# Reading a nanobody's interface with a MoaF-like protein

An arginine on a loop stands out among the aromatic, aliphatic and acidic residues of this site. It belongs to the target, a MoaF-like domain-containing protein from Pseudomonadota, and the binder is a nanobody. All structures and binding effects here are computed, not measured.

Target sequence: MTAIAFPAIGHVFRADYGERVYRVAFDADGKTLRWAPFPAEDFDAAATTETYRSLPIRPGVFMVTWKEADGTTVTHVEDFEHDTVHASITLPDHTFLNLTGSWTRVD

Starting nanobody: QLQLVESGGGLVQAGGSMRLSCAASGTIYDFYAGWHRQAPGKQRELVAKIFKRSIFYDDSVKGRFTISRDNTKNTVYLQMNSLKVEDTAVYYCAAERASFFGQYYWGQGTQVTVSS

Predicted starting complex, target first:
């Protein structure tokens, strides 16, 4: 497996949107991530697995997308240079959220 | 919309035990289900939550409280042992769908009063 341009592979990040804080672990395979809301004492037991795609936008900035089992769609713009994340999220009821948070490596 | 109804609260002496129940109007398997409490003059705080096999307890209740659930009855339980006066609060059931920014639902609360 080679995901040479995407720096998050094999690492764990904290997505902090204020009222919602998530741990997001990118699996070494470059294809799946696992996430759970804080707090969680056993991340592996709490986590949900998603299949994602990544697209380099420019050096240090990636668009990362996935669709969840309930129909939720997530588009992240992950800025590894400035430690920010921007999210566009469509919920199953079509509610549309646009959020900005901090994006920091925690492993 | 998921509806949550708590029961089991009341008056108990310190050192005693009490079990709270939270009945959900639909399946809660895909939810982080839990209990919060709010003492007079204080902010609501997370007490315990459960998702599949993952369990979290606030440090103030570890070893004394046990959260569990019965997915066939769509019910979440909080067994409270070795109760202290400081456990006195309104206890709220909560459920958060296990999706990014999933919907949060709250019950109306049940009073737990621990007397010395």
């Amino acid at each position: 497996m080679t995901a040479i341009a995407f720096p998050a592979i094999g690492h764990v990040f904290r997505a902090d949107y204020g009222e919602r804080v998530y741990r997001v672990a990118f699996d070494a395979d470059g294809k799946t991530l696992r996430w759970a809301p804080f707090p969680a004492e056993d991340f592996d037991a709490a986590a949900t697995t998603e299949t994602y795609r990544s697209l380099p936008i420019r050096p240090g900035v990636f668009m990362v997308t996935w669709k969840e089992a309930d129909g939720t769609t997530v588009t992240h713009v992950e800025d590894f240079e400035h430690d920010t994340v921007h999210a566009s999220i469509t919920l199953p009821d079509h509610t549309f959220l646009n959020l900005t948070g901090s994006w920091t490596r925690v492993d | 919309q998921l509806q949550l109804v708590e029961s089991g609260g009341g008056l108990v002496q310190a050192g005693g035990s009490m079990r709270l129940s939270c009945a959900a109007s639909g399946t809660i398997y895909d939810f982080y289900a839990g209990w919060h409490r709010q003492a007079p003059g204080k902010q609501r705080e997370l007490v315990a939550k459960i998702f599949k096999r993952s369990i979290f307890y606030d440090d103030s209740v570890k070893g004394r409280f046990t959260i569990s659930r019965d997915n066939t009855k769509n019910t979440v339980y909080l067994q409270m042992n070795s109760l202290k006066v400081e456990d006195t609060a309104v206890y709220y059931c909560a459920a958060e769908r296990a999706s990014f920014f999933g919907q949060y639902y709250w019950g109306q609360g049940t009073q737990v009063t621990v007397s010395s």

Numbering runs sequentially along each chain, not by an antibody scheme. Each variant is made from and compared with the template, the best design so far. Swaps are always in the binder.

## CDR1, CDR2 and the base of CDR3

Q: In what direction, if any, would F51Y+E96W move binding to the target?

A: Sharply downward, by prediction. In the template, binder F51 rests on target A46 and binder E96 forms a salt bridge with target R20. The variant cannot be placed reliably. Losing the charge pair is a plausible cause, but the swaps are not separated.

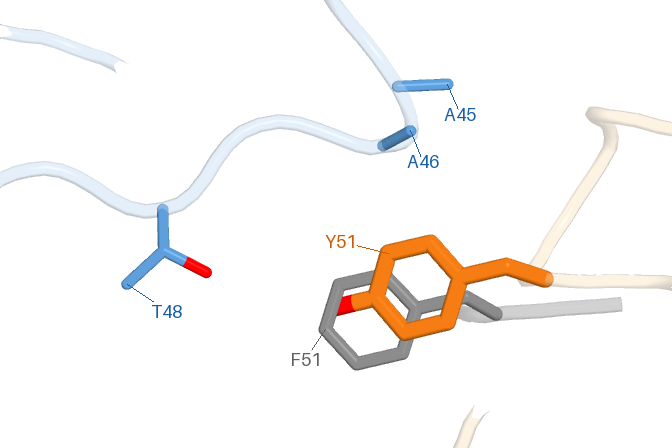
F51Y, with the old side chain gray, the new one orange, and target A45, A46 and T48 blue. The close-ups each come from a single predicted structure, whose polar contacts are dashed; the description keeps to bonds found in a majority of the models.

Q: Is Y32W harmful or helpful to the complex?

A: Very harmful, in the model. Binder Y32 in CDR1 lies against target P37 and hydrogen-bonds to the backbone of A46. Tryptophan touches both but loses the bond, and binder L46 and F51 lose their contacts, perhaps displaced by the larger ring.

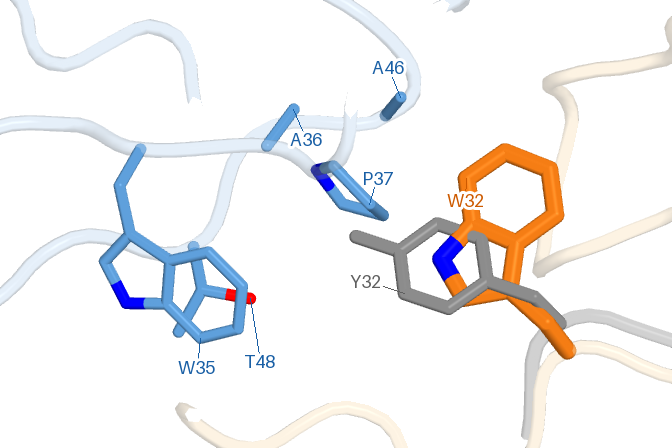
Y32W near target W35, P37 and A46.

Q: Give a verdict on F56I: tighter, looser, or same binding?

A: Much looser, as computed. Binder F56 in CDR2 covers target P39 and E41, whereas isoleucine finds no lasting partner. Binder L46, K49 and K62 also lose interactions with that pair, despite gains in CDR3. A broad ring probably supports this patch better.

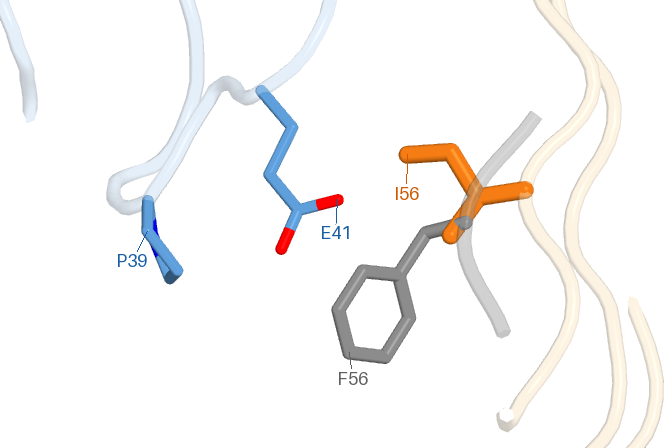
F56I beside target P39 and E41.

## The CDR3 tip and the CDR2 edge

Q: Which way, if any, would G102S move binding?

A: Steeply downward, the prediction says. Binder G102 in CDR3 hydrogen-bonds through its backbone to target R20, and with serine no dependable complex emerges. The loop may need glycine's small size or backbone freedom.

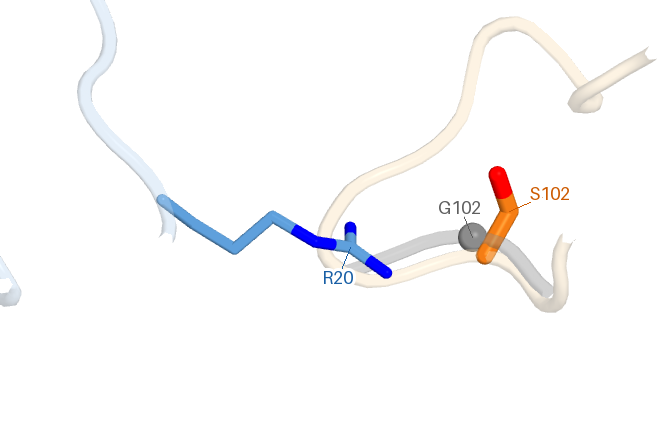
G102S beside target R20.

Q: Does F101T harm or help the complex?

A: It is predicted to harm it greatly. Binder F101 in CDR3 nestles among target Y17, R20, Y22, I89, L97 and L99. The variant's placement is uncertain, but threonine is probably too small and polar for this largely hydrophobic surface.

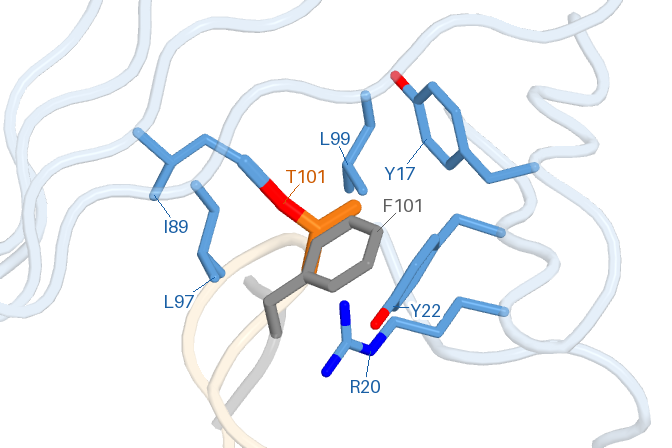
F101T among target Y17, R20, Y22, I89, L97 and L99.

Q: Is binding tighter, looser, or the same with R53W?

A: Looser, in the model. Binder R53 in CDR2 has no persistent target partner, and tryptophan only grazes target A45. The contacts do not explain the decline.

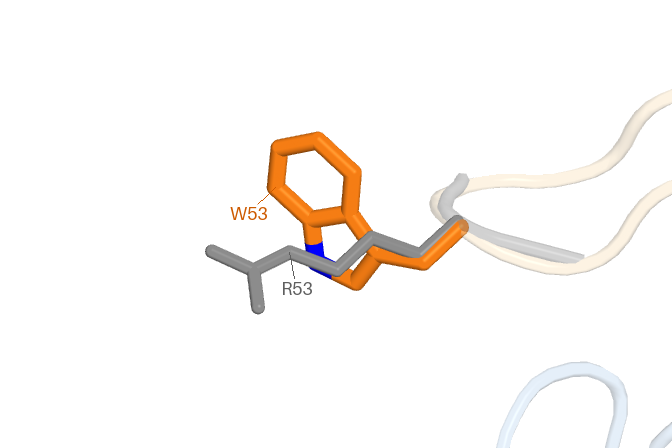
R53W, with no target residue near enough to draw.

Q: In what direction, if any, would F101Y move binding?

A: Upward, by prediction, and this variant becomes the template. Tyrosine still lies against target Y17, R20, I89, L97 and L99, and keeps the backbone hydrogen bond to Y22, though not the packing there. Binder E96 and Q103 gain hydrogen bonds to target Y22 and D93, respectively, and binder F100 reaches target Y17. Meanwhile, binder F56 and S99 let go of target E41 and D70. The new hydroxyl has no evident partner, so the benefit may come from the loop resettling.

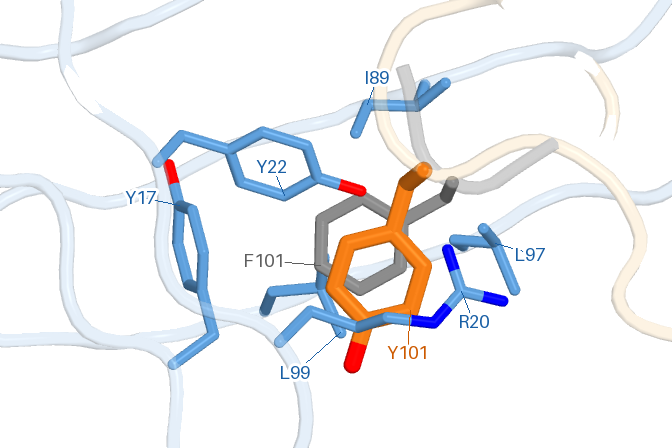
F101Y among target Y17, R20, Y22, I89, L97 and L99.

Q: Is F56W+F100Y harmful or helpful to the complex?

A: Helpful, as modelled, and both swaps join the template. Binder W56 spans target P39, A40 and E41, where phenylalanine reached only P39. In CDR3, binder Y100 keeps the ring's contacts with target Y17, Y22, W35, W66, V74, H76 and I89, adding hydrogen bonds to Y17 and H76. Binder K62 loses its salt bridge to target E41. Broader packing or the new bonds could explain the gain, and this variant cannot tell them apart.

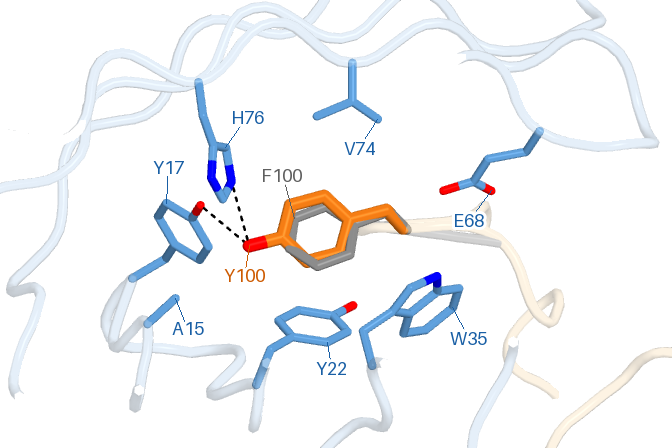
F100Y among target Y17, Y22, W35, V74 and H76.

## The CDR1 and CDR2 flank

Q: Give a verdict on Y32W in this template: tighter, looser, or same binding?

A: Much looser again, by prediction. Tryptophan meets target P37 and A46 but gives up tyrosine's hydrogen bond to the A46 backbone. A new bond from binder K49 to the backbone of target F38 apparently cannot compensate. Tyrosine's shape or hydroxyl seems better suited here.

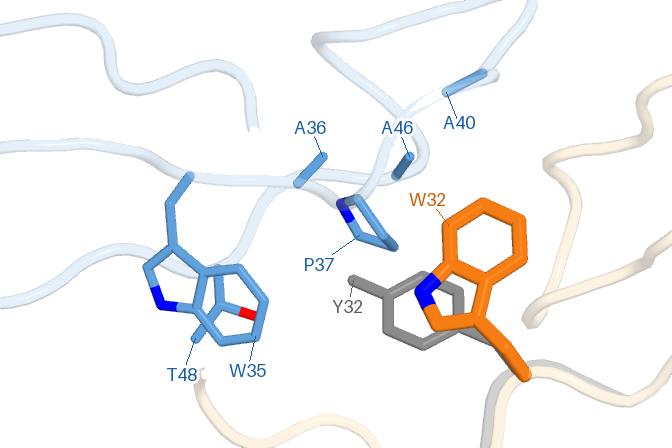
Y32W near target W35, P37, A40 and A46.

Q: Which way, if any, would I55L move binding?

A: No direction; predicted binding stays about level, and the template keeps I55. Both side chains merely brush target E41 from CDR2, so this conservative swap probably has little to disturb.

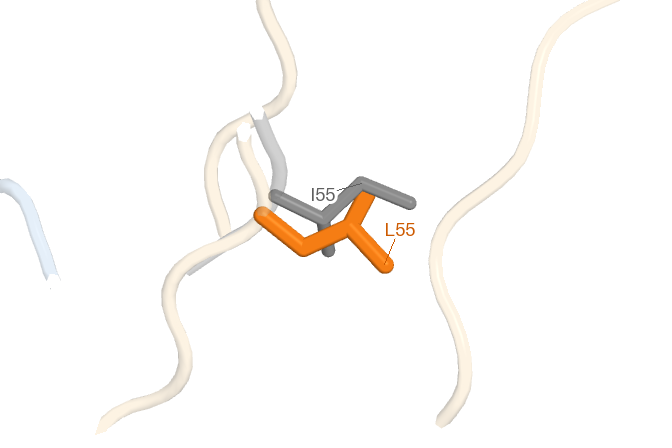
I55L, with no target residue close enough to show.

Q: Does F51V harm or help the complex?

A: It helps, in the model, and is carried forward. Valine keeps phenylalanine's contact with target A46 and adds P37. Neighboring binder K52 now leans on target A46 and hydrogen-bonds to T48 and the A47 backbone. In exchange, binder Y32 loses its bond to target A46, and binder K49 leaves target P39. The smaller side chain may let CDR2 settle closer.

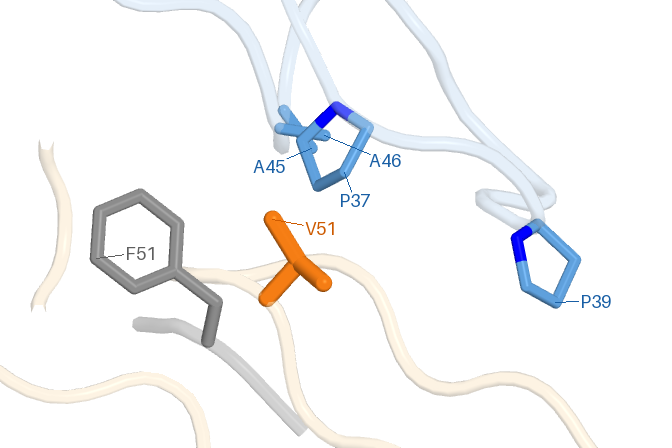
F51V near target P37, P39, A45 and A46.

## CDR3, the aromatic pocket and its surroundings

Q: Is binding tighter, looser, or the same with Y100I+Y101Q?

A: Looser, as computed. Binder I100 still touches target Y22, W35 and W66 but loses Y17, V74, H76 and I89. Binder Q101 retains target R20, I89, L97 and L99 but no longer lies against Y17 or Y22. Removing the rings probably leaves the site underfilled, though each swap's share is unknown.

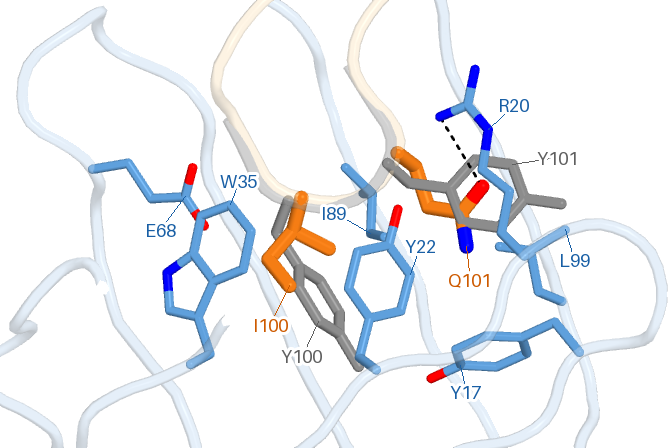
Y100I+Y101Q among target Y17, R20, Y22, W35 and I89.

Q: In what direction, if any, would Y100N+G102A move binding?

A: Far downward, by prediction. In the template, binder Y100 fills the aromatic pocket and binder G102 bonds to target R20. The variant has no trustworthy bound arrangement. Small, polar asparagine may suit the pocket poorly, alanine may strain the loop, or both.

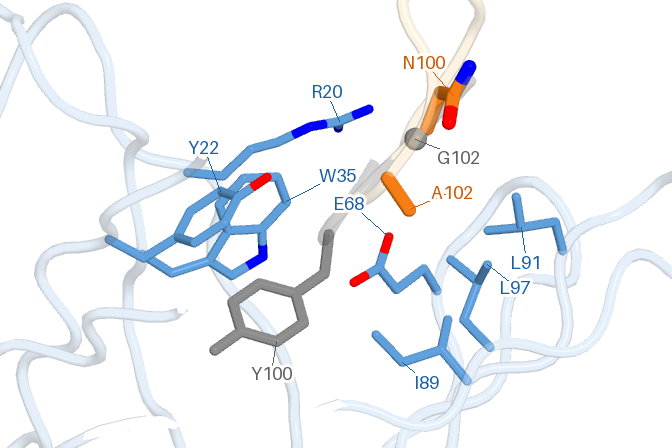
Y100N+G102A laid onto the template's pose, near target R20, Y22, W35 and E68.

Q: Is Y100M harmful or helpful to the complex?

A: Harmful, as modelled. Methionine retains target Y22, W35, W66 and V74, plus the backbone bond to E68, but loses Y17, H76 and I89. A flexible hydrophobic chain seems only a partial substitute for a ring.

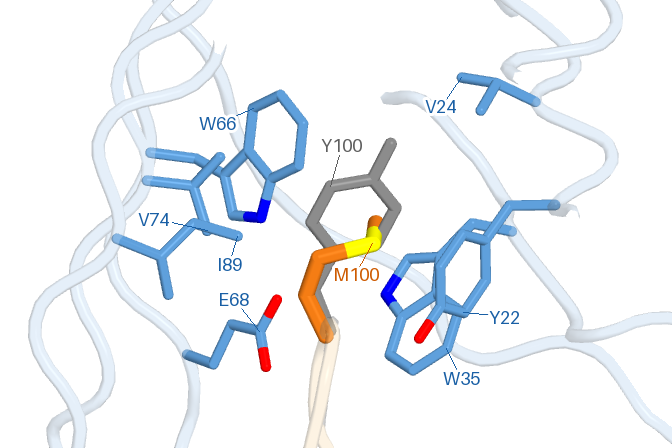
Y100M among target Y22, W35, W66, E68 and V74.

Q: Give a verdict on R97N+Y101V: tighter, looser, or same binding?

A: Much looser, the prediction says. Binder R97 only skims target D70, while binder Y101 is extensively engaged around target I89, L97 and L99. The new contacts cannot be assigned with confidence. Losing the ring is the likelier cause, echoing F101T, but R97N may contribute.

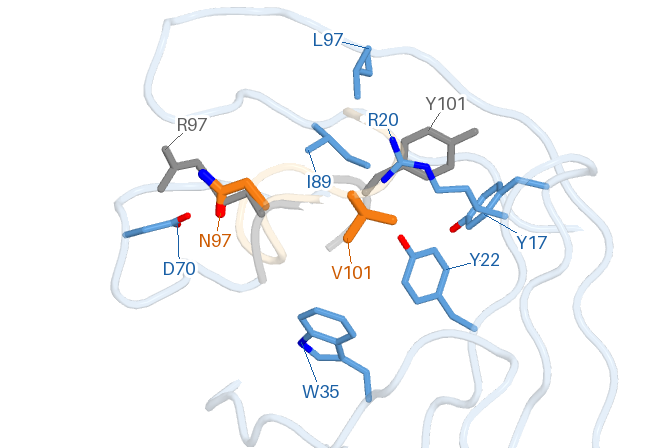
R97N+Y101V laid onto the template's pose, near target Y17, R20, D70, I89 and L97.

Q: Which way, if any, would S54G+G102E move binding?

A: Sharply downward, as computed. Binder S54 in CDR2 touches target A45 and A46 and bonds to the backbones of E41 and D42, while binder G102 bonds to target R20. Glutamate might be expected to attract that arginine, yet no convincing complex emerges. Crowding at 102 or the loss of serine's bonds could be responsible.

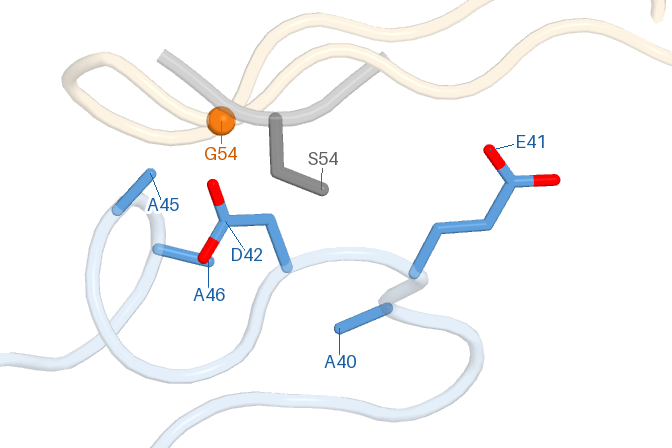
S54G near target E41, D42, A45 and A46.

Q: Does Y100F harm or help the complex?

A: Neither; it is predicted to be roughly neutral, and the template keeps Y100. Phenylalanine preserves the pocket packing without the hydrogen bonds to target Y17 and H76, while binder Y104 loses touch with target R20. The ring seems to matter more than the hydroxyl. This hints that F56W drove the earlier paired gain, although the template has since changed.

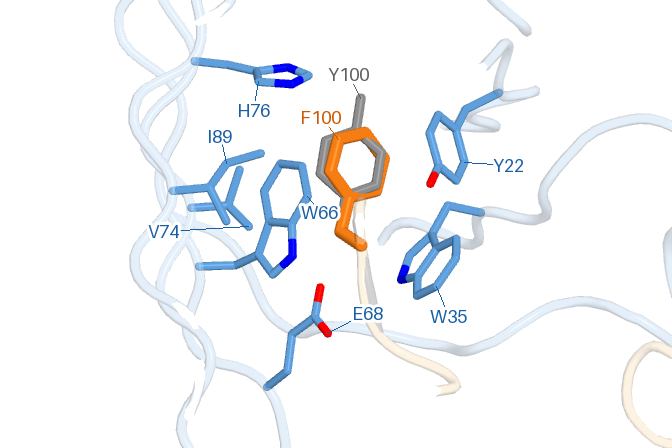
Y100F among target Y22, W35, W66, V74 and H76.

Q: Is binding tighter, looser, or the same with E96R?

A: Much looser, in the model. The salt bridge to target R20 gives way to neighboring positive charges, which probably repel. Binder R96 gains a hydrogen bond to target Y22, but binder Y101 loses its own, and binder S54 loses its bond to target E41.

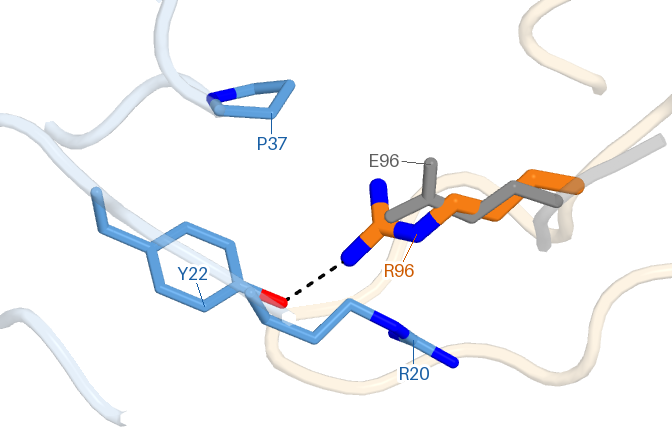
E96R near target R20, Y22 and P37.

## The whole interface

The best design carries F51V+F56W+F100Y+F101Y. It is predicted to bind far better than the starting nanobody, and its interface is modelled with confidence.

Final nanobody: QLQLVESGGGLVQAGGSMRLSCAASGTIYDFYAGWHRQAPGKQRELVAKIVKRSIWYDDSVKGRFTISRDNTKNTVYLQMNSLKVEDTAVYYCAAERASYYGQYYWGQGTQVTVSS

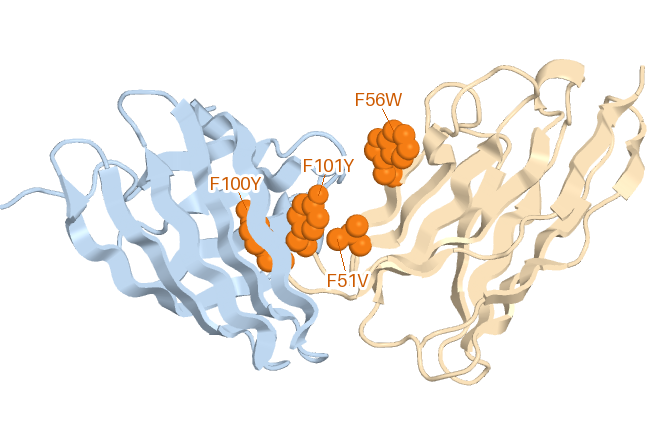
The final complex, with the target pale blue, the binder pale orange and the swapped side chains as orange spheres.

The predictions favor aromatic rings at the binder's CDR3 tip: tyrosine or phenylalanine at 100 for the pocket around target W35 and W66, and preferably tyrosine at 101 against target I89, L97 and L99. Beside target R20, they favor glutamate at binder position 96 and glycine at 102.

Along the target's stretch from P37 to T48, they favor a binder with tyrosine at 32, compact valine at 51 and a broad ring such as tryptophan at 56. They argue against removing the rings at binder positions 56, 100 or 101, adding a side chain at 102, placing a positive charge at 96, or putting tryptophan at 32 or 53.